# Designing a minibinder for a DUF91 domain-containing protein

The target is a DUF91 domain-containing protein from Pseudomonadaceae.

Target sequence: MGKGRVSALSQLIASGGRFRSAEAGVCQLVELLLQQGVFADAAELPAVLHWEREYPLPRGRADFVLFHADGSITVLEVKKAGDELRAIHGAIGQVMSYAVQVGYARLPTAIRMMVAADVPGAGSLLMSQACAAAGVHWLPLGTMDEHERPWLALMEVANG

Starting minibinder: MADIDIDLTVEELKEMYKEIKEIAKEDVKLAEKFRKENPNSDWMTEEDFKEFKKNGKSYLKFLKNLIKKVAEREQ

A model of the two together, with the target as the first chain:
């Protein structure tokens, strides 16, 4: 039944809520969603076979590298809410550079660049525009507010 | 971008622009080296490389426009 999946996700969100104000906590939430097998569908990604945290590169360290069933790779940078638009925009530059470095090392079929953050309202719109300009996928993690969690709402409603 | 409420200064944005521009140059060099060494790869094809460069330029243009907007606000 879908109820068990929704309940587990609700528990993960509640647990992650204590951590959402810090980058480490947001990374922990993303990893919990990956462990529960719900992150890929929520983020509209191909199935994830494997992921690595803090993936070392010659110039930097990616927060996540996701290895998908279709042979593609997603490089994902995660940022905390609210106060660090400079840091969030820096994440766009980081993920673009990391994508080239990962591609060189792994020879994937394709690479997707993604930035995820829990950014309120107007900051989320700016981030969406910046990501679009860079060819980077923007994933608004949001708070518990349905307006800022479309990927969670989609999963919960579908399993309902 | 007319309704952008940004907590960044012109100087901070200019520094970001310079850093991203330099990183982008290094990334293009790495991608060029990759293409030379891996001509049959499914990734970073000629089309991928064109798109990668286009995205880098587009993002730098976005930052320049943002700098202009913030500078107008500071006046």
């Amino acid at each position: 039944m879908g109820k068990g999946r929704v309940s587990a996700l609700s528990q993960l969100i509640a647990s992650g809520g204590r951590f959402r104000s810090a980058e480490a906590g947001v990374c922990q939430l993303v990893e919990l969603l990956l462990q529960q097998g719900v992150f890929a569908d929520a983020a509209e990604l191909p199935a994830v076979l494997h992921w690595e945290r803090e993936y070392p590169l010659p110039r930097g360290r990616a927060d996540f590298v996701l290895f998908h069933a279709d042979g593609s790779i997603t490089v994902l940078e995660v940022k905390k809410a609210g106060d660090e638009l400079r840091a969030i925009h820096g994440a766009i530059g980081q993920v673009m550079s990391y994508a080239v470095q990962v591609g060189y090392a792994r020879l994937p079929t394709a690479i997707r660049m993604m930035v995820a953050a829990d950014v309120p309202g107007a900051g989320s719109l700016l981030m969406s525009q910046a990501c679009a300009a860079a060819g980077v996928h923007w994933l608004p993690l949001g708070t518990m507010d349905e307006h800022e969690r479309p990927w969670l709402a989609l999963m919960e409603v579908a399993n309902g | 971008m007319a309704d952008i409420d940004i907590d960044l200064t012109v100087e901070e944005l200019k520094e970001m622009y310079k850093e991203i521009k330099e990183i982008a140059k290094e990334d293009v060099k790495l991608a060029e080296k990759f293409r030379k060494e891996n001509p049959n790869s499914d990734w970073m094809t000629e089309e991928d490389f064109k798109e990668f460069k286009k995205n880098g330029k587009s993002y730098l243009k976005f930052l320049k426009n943002l700098i202009k907007k913030v500078a107008e606000r500071e006046q």

Every structure and every effect on binding described here comes from computation, not from experiment.

## Helix contacts and the flanking loops

Is Val10→Ala + Glu26→Asp + Asp42→Lys predicted to harm binding? No, it helps, and this becomes the working design. In the binder's first helix, Glu26 only grazes target Arg59, whereas the shorter Asp forms a salt bridge with it. Position 10 makes no lasting contact either way, and loop residue 42 stays at the fringe, near target Thr109. The salt bridge is a plausible source of the gain, though the changes are not tested separately.

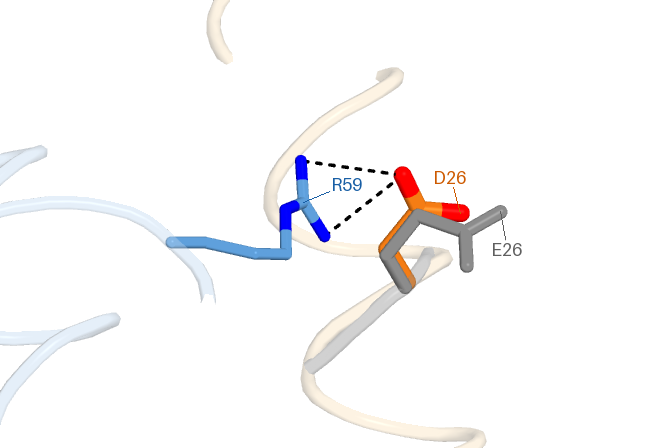
Glu26→Asp beside target Arg59, with the old side chain in gray, the new one in orange and target residues in blue. These views use one predicted model apiece and draw its polar contacts as dashes; the text follows the consensus of the predictions, so the two can differ.

How does predicted affinity respond to Leu8→Ile + Lys33→Ile + Asn55→Lys? It falls sharply, so the working design stands. Ile8, in the binder's opening loop, sits more firmly against target Leu85, while Ile33 gives up a faint touch on target Tyr104. In the second helix, Lys55 keeps the contact with target Ala134 and adds Gly135. These modest shifts do not explain so large a loss.

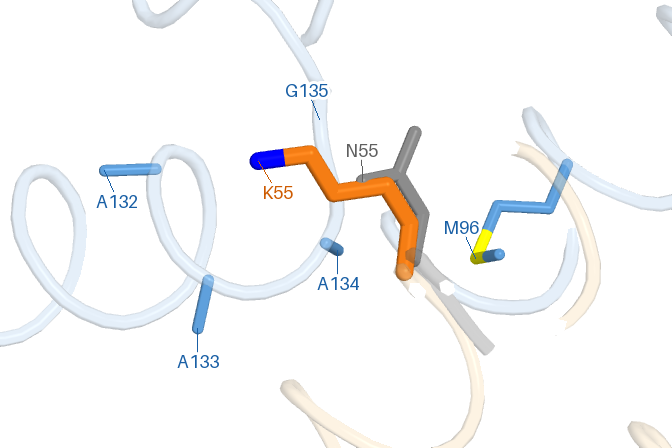
Asn55→Lys with target Ala133, Ala134 and Gly135.

Should we keep or cut Ile4→Phe + Ala31→Leu + Lys42→Glu? Keep it: predicted binding improves, and all three changes join the working design. Leu31, in the first helix, rests against target Val100, which Ala scarcely reached. Glu42 settles onto target Thr109, and position 4 has no stable contact before or after. Binder Asp27 also gains contact with target Val100, and binder Phe52 with target Met96. Fuller coverage of this hydrophobic patch may be what helps.

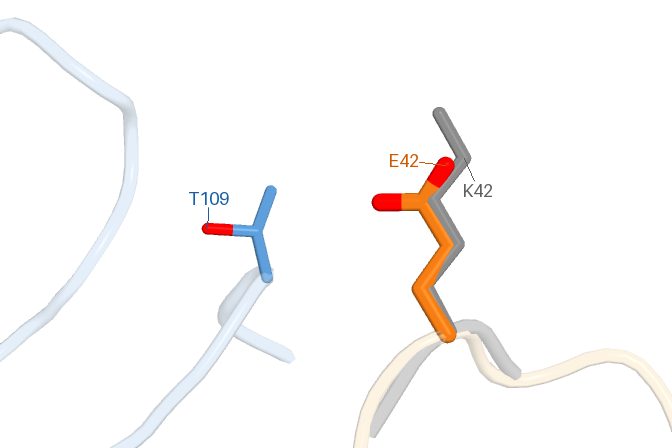
Lys42→Glu beside target Thr109.

## Near target Ala134 and Arg86

Is the modelled effect of Asn55→Gly enhancing, neutral or detrimental? Detrimental, so Asn stays. Binder Asn55 lies against target Ala134, while Gly only brushes Ala133 and Ala134. Removing the side chain probably costs packing, and glycine's flexibility may also loosen the binder's second helix.

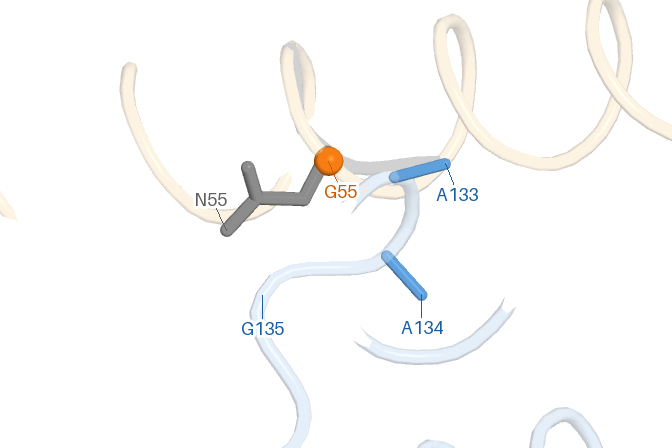
Asn55→Gly with target Ala133, Ala134 and Gly135.

Is the Glu19→Asp variant expected to bind worse? No, about equally, and the working design keeps Glu. The shorter side chain, in the binder's first helix, loses a salt bridge to target Arg86 and finds no replacement. That ion pair seems to contribute little, as is common where water competes for the charges.

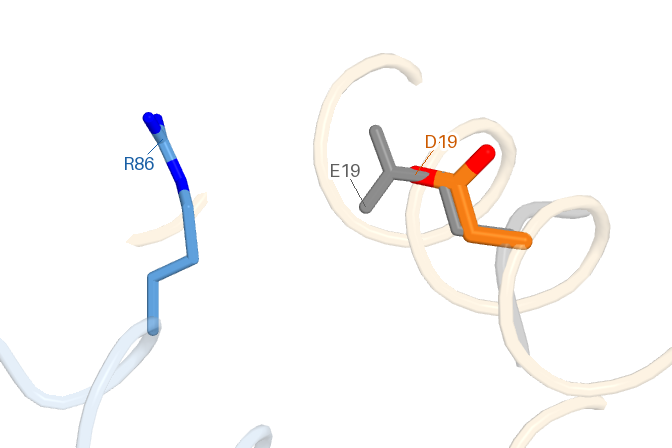
Glu19→Asp beside target Arg86.

Is Asn55→Asp predicted to strengthen or weaken binding? It weakens it greatly and is dropped. Both binder side chains lie against target Ala134, so the contacts offer no explanation. Since Asn and Asp are nearly the same shape, charge is the likely cause. Ala134 is at the end of a target helix, where exposed backbone carbonyls could repel a carboxylate.

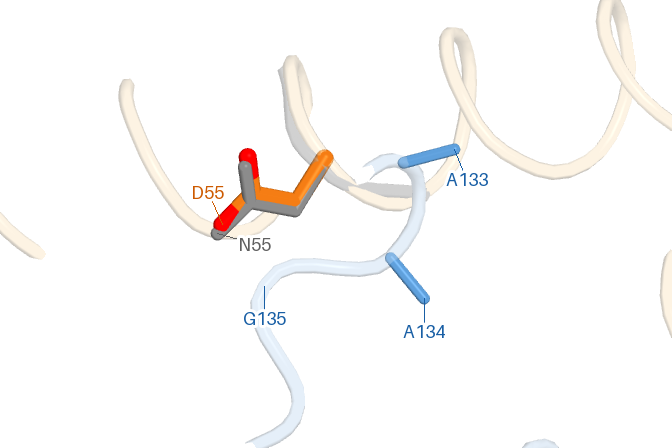
Asn55→Asp with target Ala133, Ala134 and Gly135.

## Around target Val100, Tyr104 and Leu107

Is Ser41→Phe deleterious in the model? Yes, severely, and it is discarded. Ser41, in the loop between the binder's helices, lightly touches target Leu107. With Phe there, the binder can no longer be placed on the target with confidence, so there are no new contacts to interpret. The loop may need a small or polar residue here.

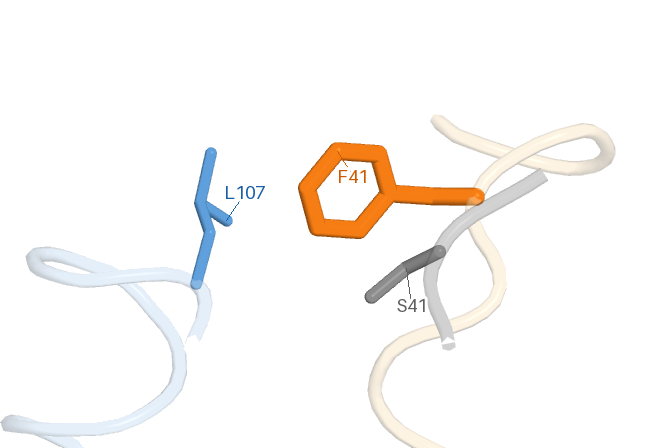
Ser41→Phe beside target Leu107.

What happens to predicted affinity with Phe34→Tyr? It drops steeply, and Phe remains. Either ring, projecting from the binder's first helix, lies against target Tyr104 and Leu107, so no lost contact accounts for this. The added hydroxyl may crowd a snug site or be buried without a hydrogen-bond partner.

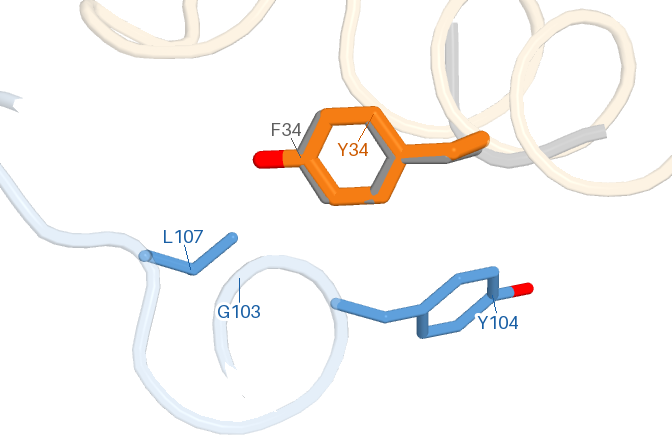
Phe34→Tyr with target Gly103, Tyr104 and Leu107.

What is the call on Phe4→Asn + Ile23→Leu + Phe52→Leu? Cut it, as predicted binding is much worse. Binder Phe52 spans target Met96 and Val100 from the second helix, but Leu manages only a glancing contact with Val100. Binder Glu42 also slips off target Thr109. Position 4 remains unengaged, and position 23 still skims target Gly93 and Ser97. Losing the ring at 52 is the likeliest cause, though it is not isolated.

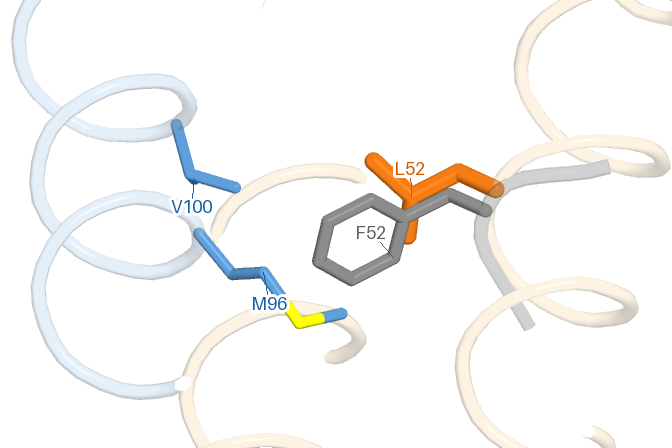
Phe52→Leu with target Met96 and Val100.

## The target's Leu126 and Arg86 helices

How should we classify the predicted effect of Phe62→Gln? It is strongly detrimental, and the working design is unchanged. Phe62, in the binder's second helix, covers target Leu126, Gln129, Ala130 and Ala133. Gln loses Leu126 and hardly meets the others. Small alanines leave a shallow, nonpolar surface that probably suits a broad ring better than a flexible amide.

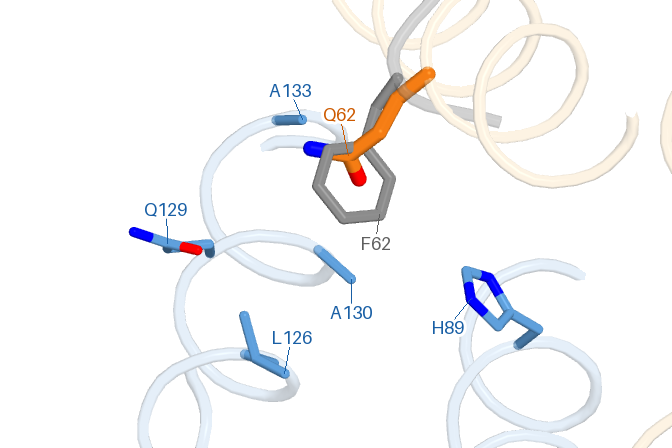
Phe62→Gln with target Leu126, Gln129, Ala130 and Ala133.

Should we expect Asp5→Phe + Glu12→Ser + Phe62→Gln to bind worse? Yes, far worse, so it is set aside. Beforehand, binder Asp5 has no stable contact and binder Glu12 only grazes target Arg86. Afterwards, the model finds no reliable binding position. Phe62→Gln is already very costly alone, and the other changes evidently fail to rescue it.

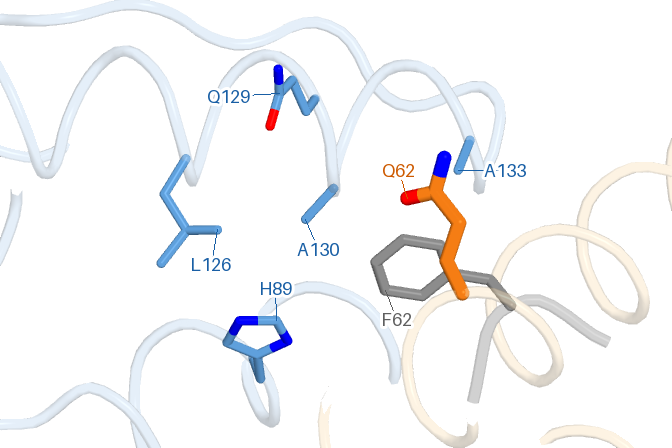
Phe62→Gln, as part of this combination, with target Leu126, Gln129, Ala130 and Ala133.

Does Met16→Phe + Leu31→Ile + Asn38→Ala strengthen or weaken predicted binding? It weakens it substantially and is not carried forward. In the first helix, Met16 lies along target Arg86 and His89, whereas Phe shifts to His89 and Gly90. Binder Ile6 loses target Leu85, although binder Glu12 gains a salt bridge with Arg86. Ile31 still meets target Val100, and Ala38 loses a slight loop contact with target Leu107. A rigid ring may fit less well than flexible Met, but the other changes could contribute.

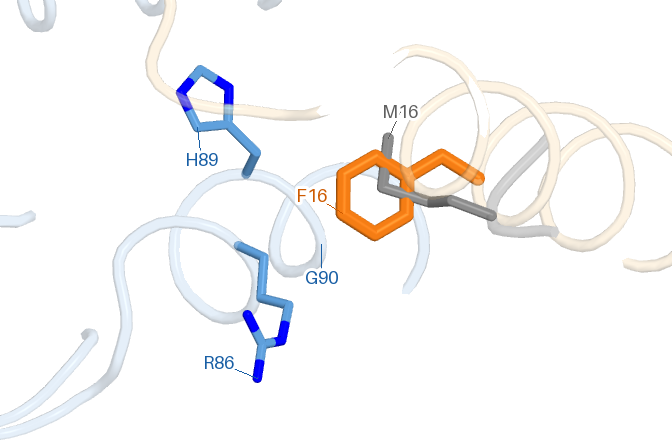
Met16→Phe with target Arg86, His89 and Gly90.

Is Asp7→Tyr + Ile23→Asn + Glu37→Arg predicted to be harmful? Yes, and the working design stays. Tyr7 removes a negative charge from near target Glu84 but makes no lasting contact. Arg37 preserves the hydrogen bond to target Tyr104, while Asn23 loses Ile's light touch on target Gly93 and Ser97. Binder Asp27 also loses its packing against target Ser97, and binder Phe52 against target Met96. This looser center may outweigh any relief from charge repulsion.

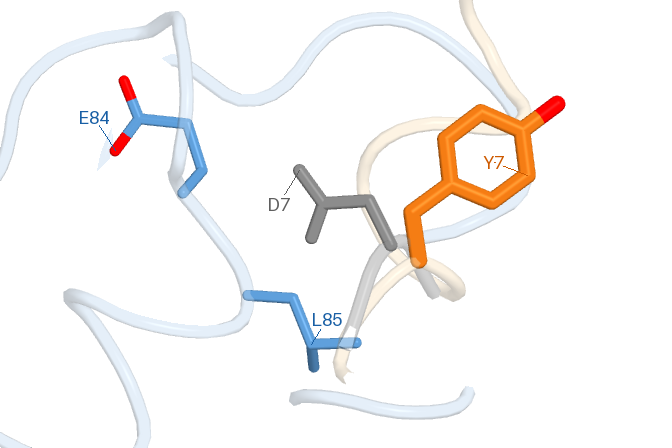
Asp7→Tyr with target Glu84 and Leu85.

Where does predicted affinity go with Phe62→Ala? It goes far down, so Phe is retained. Of the target patch formed by Leu126, Gln129, Ala130 and Ala133, the methyl group only just reaches Ala133. Binder Glu42 also loses target Thr109. Together with the Gln result, this suggests that position 62 needs to be both large and nonpolar.

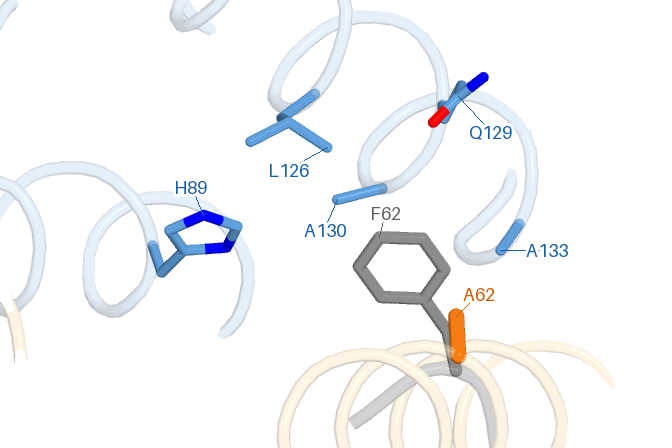
Phe62→Ala with target Leu126, Gln129, Ala130 and Ala133.

Is Leu8→Tyr + Glu37→Ala + Glu42→Ile one to keep or cut? Cut it, because modelled binding deteriorates badly. Tyr8 keeps Leu's contacts with target Leu85 and Arg86, and Ile42 still rests on target Thr109. Ala37 cannot make the hydrogen bond that Glu made to target Tyr104. That is the obvious loss, but a poorer fit at either loop position could also matter.

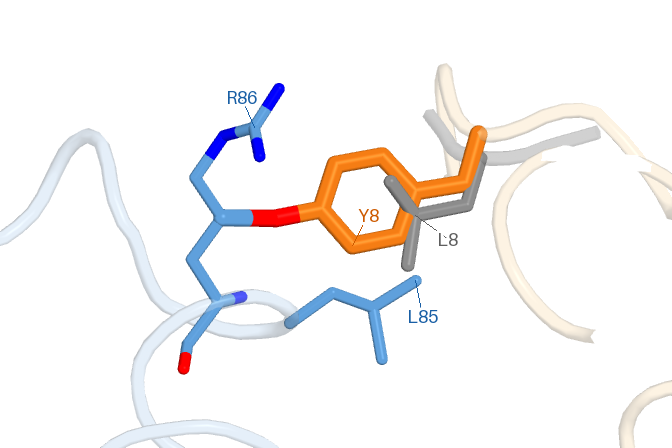
Leu8→Tyr with target Leu85 and Arg86.

## The middle of the interface and its edges

Is Asp27→Leu computed to be enhancing, neutral or detrimental? Strongly enhancing, and it becomes the working design. Asp27, in the binder's first helix, forms a salt bridge with target Arg59 while lying against Ser97 and Val100. Leu gives up the bridge, keeps the other contacts and adds target Met96. Further along, binder Met16 gains contact with target Leu85 and a backbone hydrogen bond to His89. Binder Glu12 pairs with target Arg86, while binder Ile6 leaves Leu85.

Stripping water from a carboxylate is costly, and the salt bridge apparently did not repay that cost. Leu can instead extend the hydrophobic cluster around target Val100.

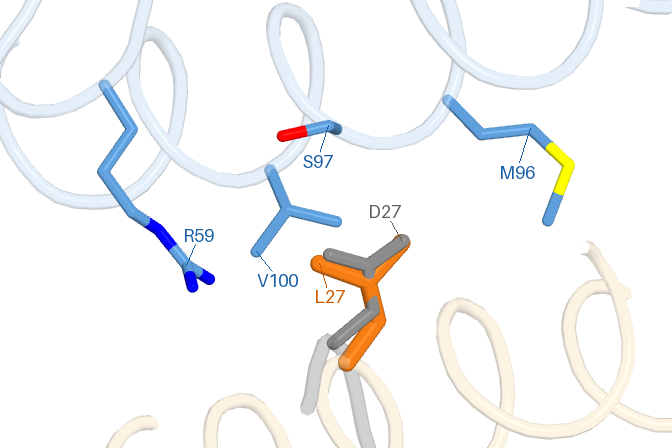
Asp27→Leu with target Arg59, Met96, Ser97 and Val100.

Is the Asn55→Lys variant predicted to bind worse? No, about the same, so Asn stays. Both side chains lie against target Ala134 and Gly135, while the salt bridge to target Arg86 passes from binder Glu12 to Glu19. Tolerance of Lys fits the idea that negative charge was the trouble with Asp55. It also points toward Ile8 or Ile33 in the earlier loss involving Lys55, although the working design has changed since then.

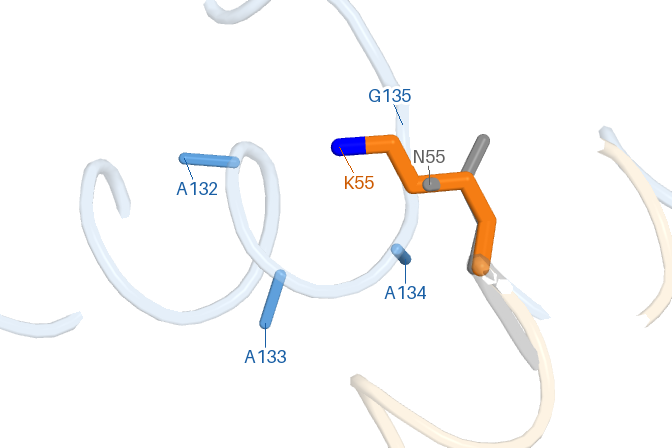
Asn55→Lys on the Leu27 design, with target Ala133, Ala134 and Gly135.

Does Asp3→Glu strengthen or weaken binding in the model? Neither, and it is not adopted. Near the binder's N-terminus, Asp3 just brushes target Leu126, and Glu makes no persistent contact. Binder Trp43 meanwhile trades target Ile111 for Leu107. Position 3 appears too peripheral for this small change to matter.

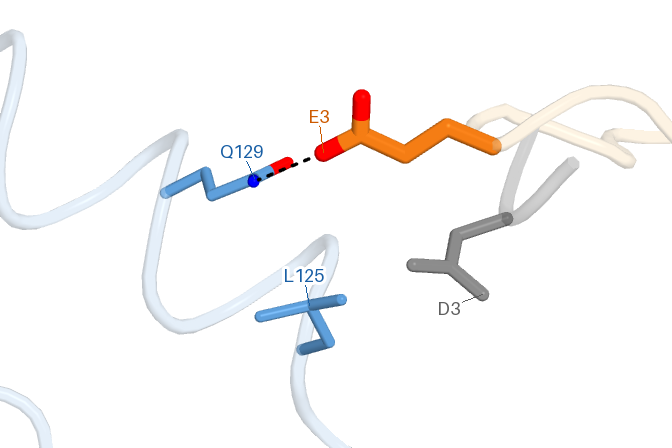
Asp3→Glu with target Leu125 and Gln129.

Is Glu42→Ala expected to hurt binding? No, it is neutral, and the working design keeps Glu. The loop's contact with target Thr109 fades to a light touch on Pro108 and Thr109, and binder Glu37 loses its hydrogen bond to target Tyr104. Neither interaction seems essential here, which cautions against blaming that hydrogen bond alone for the loss in the Ala37 design.

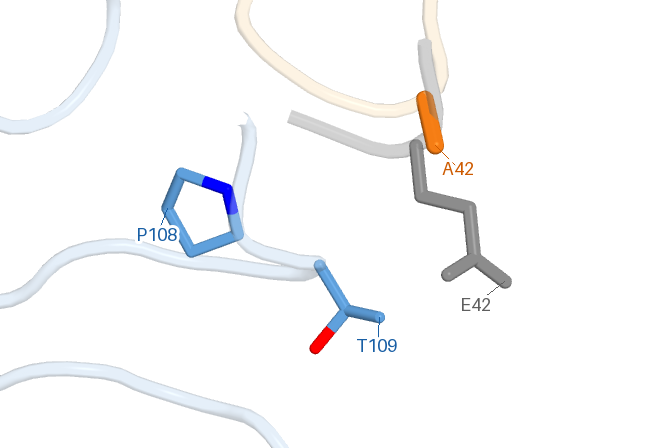
Glu42→Ala with target Pro108 and Thr109.

## What this target wants from a binder

The best design carries Ile4→Phe + Val10→Ala + Glu26→Asp + Asp27→Leu + Ala31→Leu + Asp42→Glu. Its modelled interface is confident, and it is predicted to bind far better than the starting design.

Final sequence: MADFDIDLTAEELKEMYKEIKEIAKDLVKLLEKFRKENPNSEWMTEEDFKEFKKNGKSYLKFLKNLIKKVAEREQ

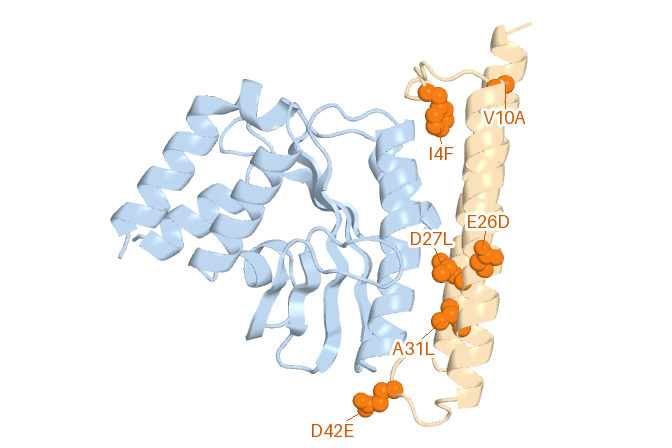
The final complex, with the target in pale blue, the binder in pale orange and side chains that differ from the start as orange spheres.

Above all, the predictions favor hydrophobic coverage of target Met96, Val100 and Tyr104. Binder Leu27, Leu30, Leu31, Phe34, Trp43 and Phe52 provide it, with the clearest evidence for Leu over Asp at 27 and Phe over Tyr at 34.

On the target helix from Leu126 to Ala134, they favor a large nonpolar ring at binder position 62 and a side chain such as Asn or Lys at 55. Binder Tyr59 also covers this helix, and binder Met16 lies along target Leu85, Arg86 and His89. Trp43 and Tyr59 are never varied, and Met16 and Phe52 change only in combinations, so the case for keeping them is less direct.

The predictions argue against Gln or Ala at binder position 62, Asp or Gly at 55, and Phe at 41. They are tolerant of the single changes at 3, 19 and 42. Overall, they favor close nonpolar packing over salt bridges, with charged side chains left at the rim.